A minibinder against an arrestin-like domain from Thermogutta

The starting design was a 93-residue minibinder that laid its fourth strand and its helix against an arrestin-like N-terminal domain-containing protein from Thermogutta sp. All structures were computer models, and every effect on binding was predicted from them rather than measured.

Target sequence: MEPTILVRLDSPRTTFQPGETLSGEFRLEGATREQLRAVELSVLWYTDGKGDQDLHVRHFERWAPETGDVIIPGRAFRFSTVLPKSPLSYDGLILRIRWCLRLRVFLKEGGEVHEEIPFRLGRTAPARVKLA

Starting binder sequence: GDDDEEIEFIFKDDDDDEDIVVRIYFSKDDEEDIYVIVINLFDKDDEEDDDKESIIMEFPIEDEEDAKRILRYAARNAKDLAEDYKELKKERQ

Co-folded model of the target and the binder:
Amino acid sequence: MEPTILVRLDSPRTTFQPGETLSGEFRLEGATREQLRAVELSVLWYTDGKGDQDLHVRHFERWAPETGDVIIPGRAFRFSTVLPKSPLSYDGLILRIRWCLRLRVFLKEGGEVHEEIPFRLGRTAPARVKLA
Amino acid sequence: GDDDEEIEFIFKDDDDDEDIVVRIYFSKDDEEDIYVIVINLFDKDDEEDDDKESIIMEFPIEDEEDAKRILRYAARNAKDLAEDYKELKKERQ
């Protein structure tokens, strides 16, 4: 049985302004405490386009029983971070900058489950294109 | 500033005689305390034409590490960006 990650943002919005707080909660269903090796929460941006992707994690939290953290399936866990001012989301023709909240759950027997919540940081004008 | 940098790639295509320039600027704006990356793609034959077809992407970035990552991405993938530019030009013809 594979666990399910349930994520709920405090705000129903999908667009956040630079410097705004991104907050919410997550919970794990369908798993026992003994099955879990670690849970990671990341707020990050990445490039989306041709070629190798690049990314940068701007907020990171990790819970692991091995380090004394308590992971209780079914219980809601809170998170909150102040979003940086840049890079803004960018929806260009050739290159895009995308933001997301990512949850990863690692299992002791191996493997992982993940969930990704995309969001926009600010408003970005499209790339200027001058094509005849 | 003294951190300013300009990188240029020219990708030659023996088959269709369309050389694509990928020009990347990296600079620090001391007044705003931000970094600016500009990626400009254009046909080399059109370089002196102010009305040339081009794609210009501009990224004002607060965090130095983020700025360096965007710069490295653009430089590392310049050939692929040039190929995408060529494909966009063909679609418009």
């Amino acid at each position: 049985m594979e666990p399910t990650i349930l994520v709920r943002l405090d705000s129903p919005r999908t667009t956040f302004q630079p410097g705004e707080t991104l907050s919410g909660e997550f919970r794990l269903e369908g798993a026992t405490r003994e099955q879990l090796r670690a849970v990671e929460l990341s707020v990050l941006w990445y490039t989306d386009g041709k070629g190798d992707q690049d990314l940068h994690v701007r907020h990171f939290e990790r819970w692991a029983p091995e380090t004394g953290d308590v992971i209780i399936p079914g219980r809601a866990f809170r998170f909150s971070t102040v979003l940086p001012k840049s890079p803004l989301s960018y929806d260009g023709l050739i290159l895009r900058i995308r933001w997301c909240l990512r949850l990863r759950v690692f299992l002791k027997e191996g493997g992982e489950v993940h969930e990704e919540i995309p969001f926009r940081l600010g408003r970005t004008a499209p790339a200027r294109v001058k094509l005849a | 500033g003294d951190d300013d940098e300009e990188i240029e790639f020219i990708f030659k295509d023996d088959d269709d005689d369309e050389d694509i320039v990928v020009r990347i600027y990296f600079s620090k704006d001391d007044e705003e305390d931000i970094y600016v990356i500009v990626i400009n793609l254009f046909d080399k034959d059109d370089e002196e034409d102010d009305d040339k077809e081009s794609i210009i992407m501009e990224f004002p970035i607060e965090d130095e590490e983020d700025a360096k990552r965007i710069l490295r991405y653009a430089a590392r993938n310049a050939k692929d960006l040039a190929e995408d530019y060529k494909e966009l030009k063909k679609e418009r013809q």

The strand paired backbone to backbone with target Arg128 and Lys130 and covered a hydrophobic patch formed by target Tyr90, Ile94, Leu95 and Ile97. The helix ran from target Trp45 past the polar loop around target Lys50.

The first candidate, with asparagine in place of Tyr73 in the binder's helix, scored above the starting design. Tyrosine had rested on target Thr47, Asp52, Asp54 and Leu95 and hydrogen-bonded to the Lys50 backbone. Asparagine bonded to Thr47, Asp54 and the Asp52 backbone, suggesting that a compact amide suited this polar site. Elsewhere, two salt bridges disappeared and one formed. This design became the baseline.

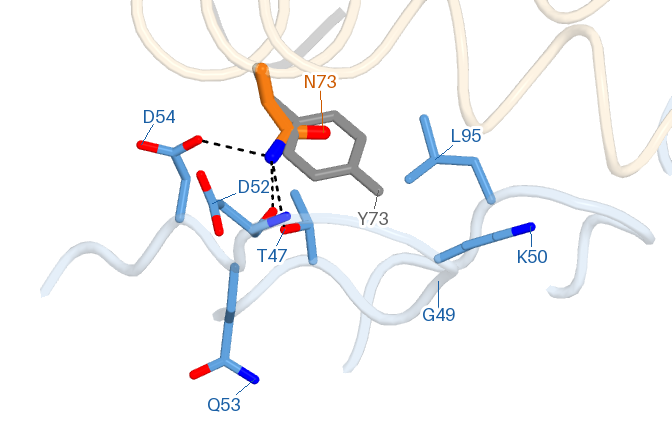
Asparagine (orange) in place of binder Tyr73 (gray), with target residues in blue, including Thr47, Asp52 and Asp54. Throughout, dashed lines are the polar contacts of just the one model drawn; a bond that most other predictions lack is treated as absent in the text.

Proline in place of Glu58, in the binder's pairing strand, was predicted to destabilize the complex greatly. Glutamate had formed a salt bridge with target Arg128, whereas the variant could not be placed reliably. Proline lacks both the charge and a backbone NH, and may have distorted the strand.

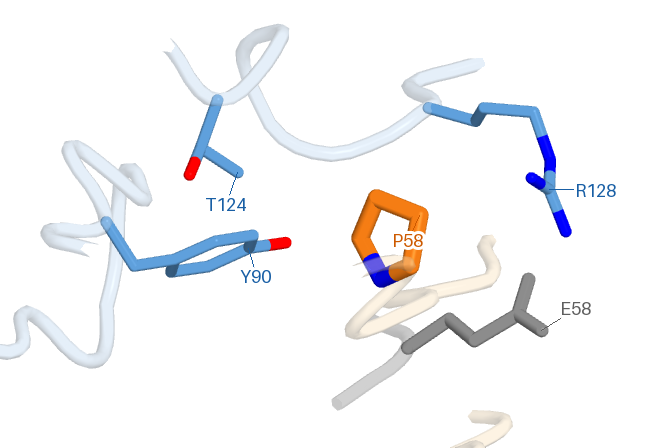
Proline in place of binder Glu58, overlaid on the earlier pose beside target Tyr90, Thr124 and Arg128.

With aspartate in place of Glu53, in the loop before that strand, the binder scored below the baseline. Both residues touched target Lys130, Leu131 and Ala132 and bonded to the Ala132 backbone, so the contacts left the loss unexplained.

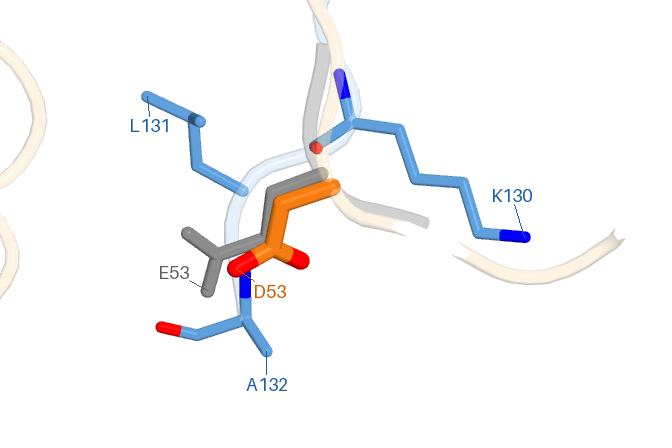
Aspartate in place of binder Glu53, beside target Lys130, Leu131 and Ala132.

Lysine in place of Asp84, in the binder's helix, scored far below the baseline. Aspartate had lain against target Lys50 and Ile94, and the variant found no dependable binding position. Repulsion from Lys50 was conceivable in this design, but remained conjecture.

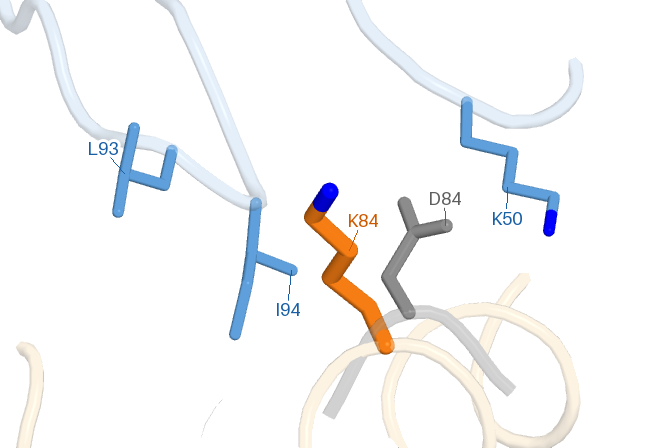
Lysine in place of binder Asp84, near target Lys50, Leu93 and Ile94.

Glutamate in place of Met57, in the binder's strand, was predicted to stabilize the complex. Methionine had nestled against target Tyr90, Ile94 and Leu95. Glutamate touched Tyr90, Gly92, Ile94 and Ala127 and hydrogen-bonded to the backbone of Leu93, Ile94 and Leu95. Despite its greasy side chains, this target loop apparently offered a nest of NH groups for a carboxylate. The mutation was kept.

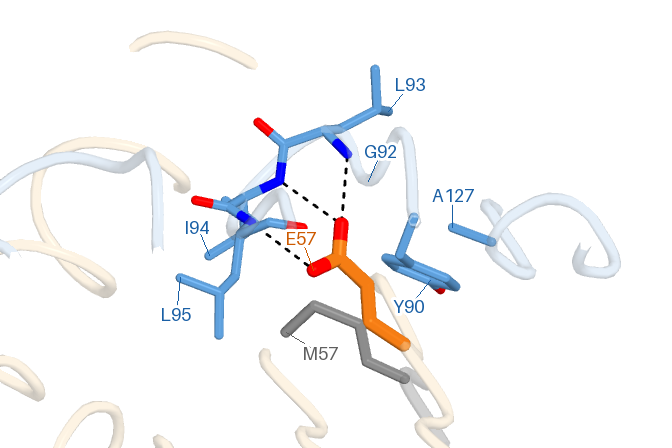
Glutamate in place of binder Met57, with target Tyr90, Gly92 through Leu95, and Ala127.

The next candidate put glutamate in place of Asp80 in the binder's helix and scored about level with the baseline. Either acid rested on target Lys50 and Gly51, although binder Glu83 lost its salt bridge to Lys50. Aspartate stayed.

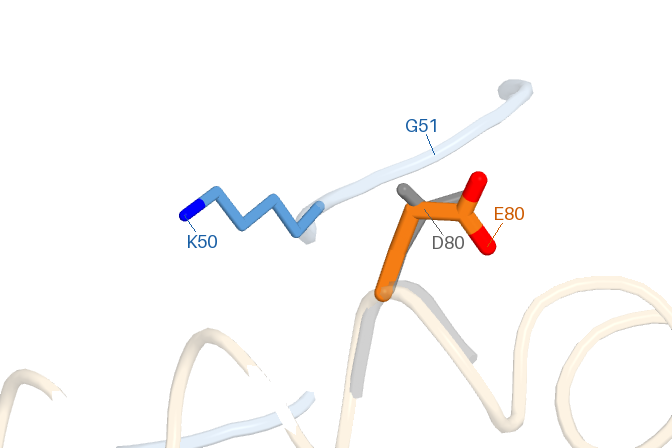
Glutamate in place of binder Asp80, beside target Lys50 and Gly51.

Glutamine in place of Arg92, at the end of the binder's helix, left predicted stability essentially unchanged and was not adopted. Both leaned on target Leu131, a contact that seemed to need no charge.

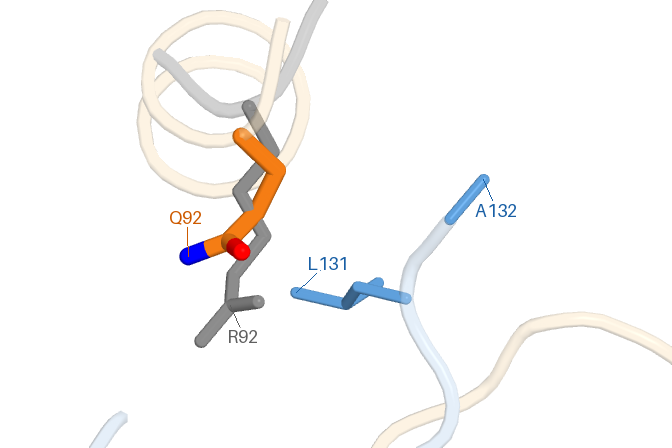
Glutamine in place of binder Arg92, near target Leu131 and Ala132.

Arginine in place of Ile70, earlier in the binder's helix, was predicted to destabilize the complex severely. Isoleucine had fitted against target Trp45 and Ile97, and no trustworthy arrangement emerged with arginine. A long, charged side chain was probably hard to bury on that nonpolar surface.

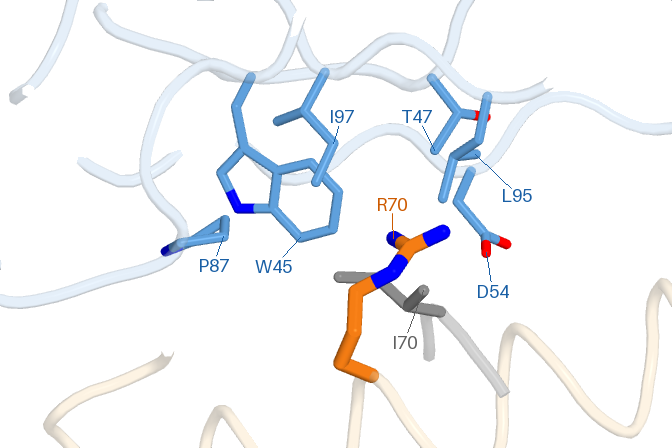
Arginine in place of binder Ile70, with target residues including Trp45, Pro87 and Ile97.

A candidate with glutamine in place of Asp63, in the loop before the binder's helix, scored above the baseline and replaced it. The position kept its backbone hydrogen bond to target Ser86. Binder Asp66 switched a hydrogen bond from target His56 to Ser86, binder Glu62 lost its own to Ser86, and binder Ile39 reached target Leu95. The benefit may therefore have been indirect.

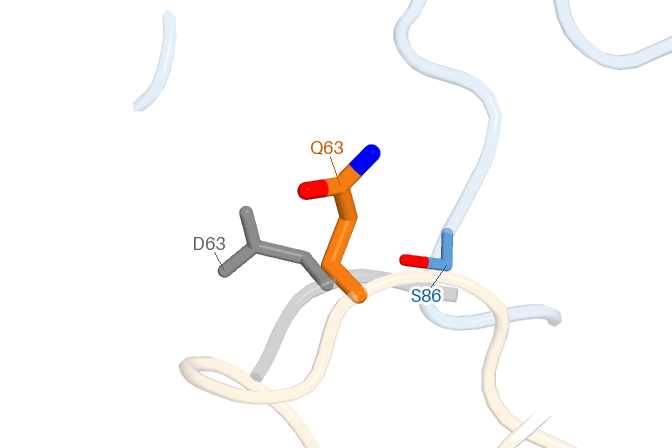
Glutamine in place of binder Asp63, beside target Ser86.

Aspartate in place of Leu88, late in the binder's helix, scored far below the new baseline. Leucine had met target Leu93, while aspartate held no lasting contact, and the binder's strand lost interactions with target Tyr90 and Arg128. A short acid was presumably a poor partner for Leu93, and a regained salt bridge between binder Asp84 and target Lys50 did not compensate.

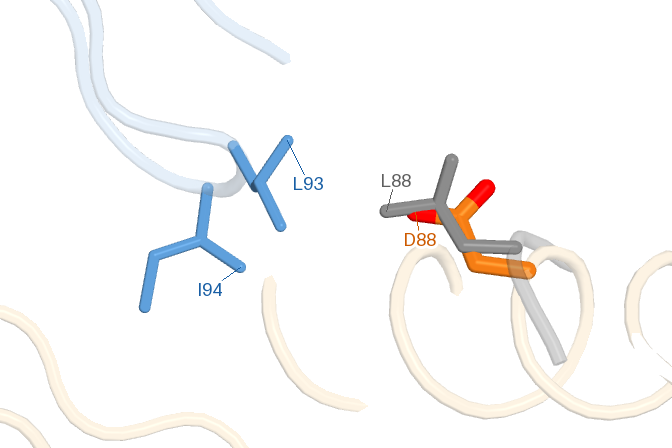
Aspartate in place of binder Leu88, near target Leu93 and Ile94.

Leucine in place of Phe59, in the binder's strand, was predicted to destabilize the complex greatly. It retained phenylalanine's contacts with target Tyr90 and Leu95 but missed Ile97. The patch seemed to require the ring's size and shape as well as its hydrophobicity.

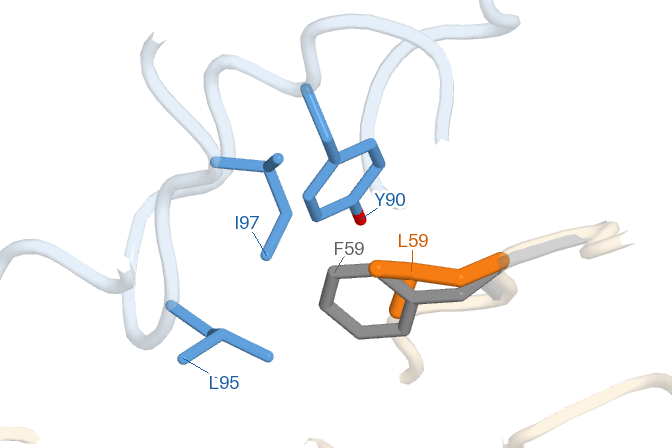
Leucine in place of binder Phe59, with target Tyr90, Leu95 and Ile97.

Lysine in place of Asp84 came up again, now in a binder carrying Glu57 and Gln63, and scored about the same as the baseline. Like aspartate, it lay against target Lys50 and Ile94, though binder Glu83 lost its salt bridge to Lys50. It was not kept. The earlier penalty thus appeared to depend on the surrounding design, and charge repulsion alone could not explain both results.

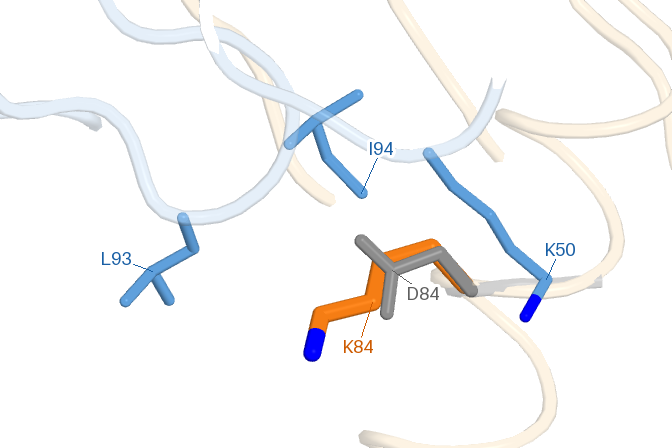
Lysine in place of binder Asp84, beside target Lys50, Leu93 and Ile94.

Glutamate in place of Gln63 in the binder's loop made no appreciable predicted difference, and glutamine remained. The backbone bond to target Ser86 persisted. Since a negative charge was tolerated here, glutamine's advantage over aspartate perhaps came from its length.

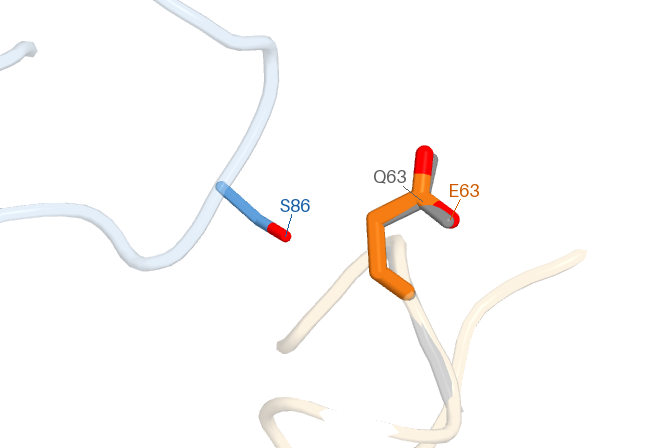
Glutamate in place of binder Gln63, beside target Ser86.

With threonine in place of Ile56 in the binder's strand, the candidate scored on a par with the baseline and was set aside. Both residues touched target Arg128 and paired with its backbone, as might be expected of two beta-branched residues suited to strands.

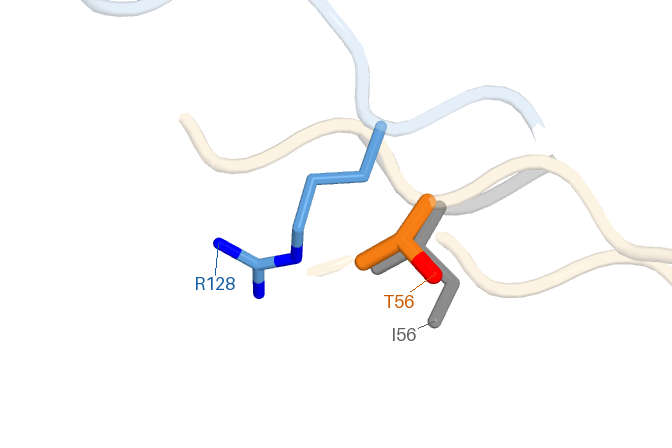
Threonine in place of binder Ile56, next to target Arg128.

Proline in place of Glu83, within the binder's helix, scored far below the baseline. The salt bridge to target Lys50 vanished, and proline made no persistent contact. Other candidates had lost that bridge without penalty, so disruption of the helix was the likelier cause.

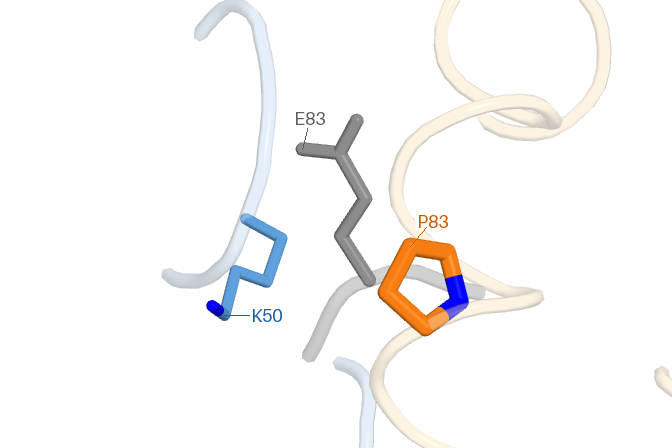
Proline in place of binder Glu83, near target Lys50.

Leucine in place of Glu57, in the binder's strand, was predicted to destabilize the complex sharply, and its placement was uncertain. Like methionine, leucine could not supply glutamate's hydrogen bonds to the backbone of target Leu93 through Leu95, which supported the idea that this loop favored an acceptor.

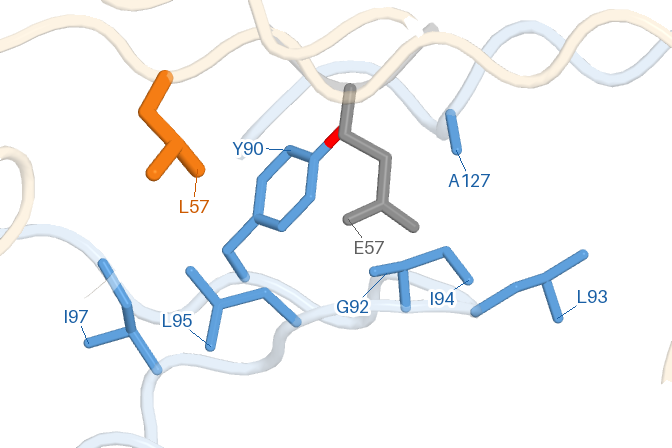
Leucine in place of binder Glu57, overlaid on the earlier pose near target Tyr90 and Gly92 through Leu95.

Lysine in place of Asn77, midway along the binder's helix, scored below the baseline. It preserved the contact with target Gly51 and the bond to the Asp52 backbone, but binder Asn73 lost its hydrogen bond to target Asp54. The longer side chain may have disturbed its neighbor.

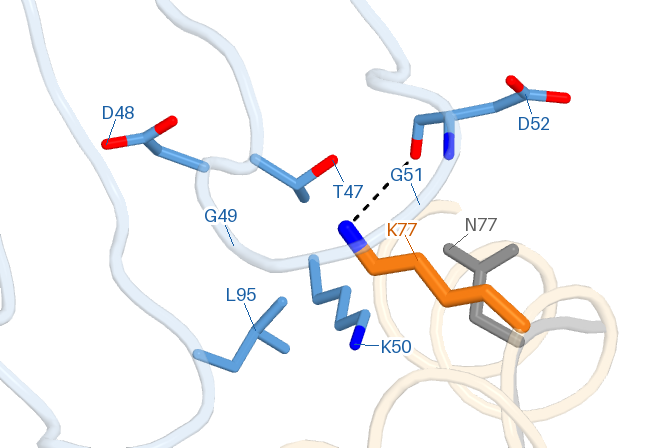
Lysine in place of binder Asn77, with target Thr47 through Asp52 and Leu95.

The best design combined asparagine in place of Tyr73, glutamate in place of Met57 and glutamine in place of Asp63. It scored far above the starting binder, and its interface was modelled with confidence.

Final binder sequence: GDDDEEIEFIFKDDDDDEDIVVRIYFSKDDEEDIYVIVINLFDKDDEEDDDKESIIEEFPIEQEEDAKRILRNAARNAKDLAEDYKELKKERQ

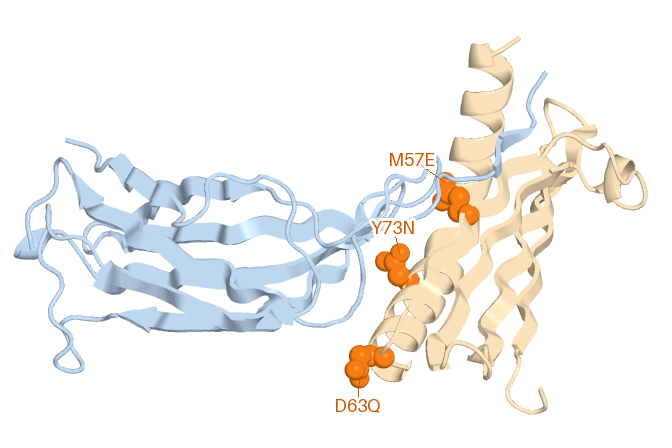
The final complex, with the target pale blue, the binder pale orange and the mutated side chains as orange spheres.

For this target, the predictions favored a binder strand paired with target Arg128 and Lys130, presenting a carboxylate at position 57 to the backbone of target Leu93 through Leu95. They favored small amides at binder positions 73 and 77, facing the target's polar stretch from Thr47 to Asp54, and glutamine or glutamate over aspartate at binder position 63. Nonpolar anchoring appeared to rest on the ring of binder Phe59, on binder Ile70 against target Trp45 and Ile97, and on binder Leu88 against target Leu93.

Binder positions 56, 80 and 92 tolerated the mutations tried, while position 84 depended on context. The predictions argued against proline within the strand or helix, charge at positions 70 and 88, leucine at 59, a nonpolar side chain at 57, a shorter acid at 53 and lysine at 77.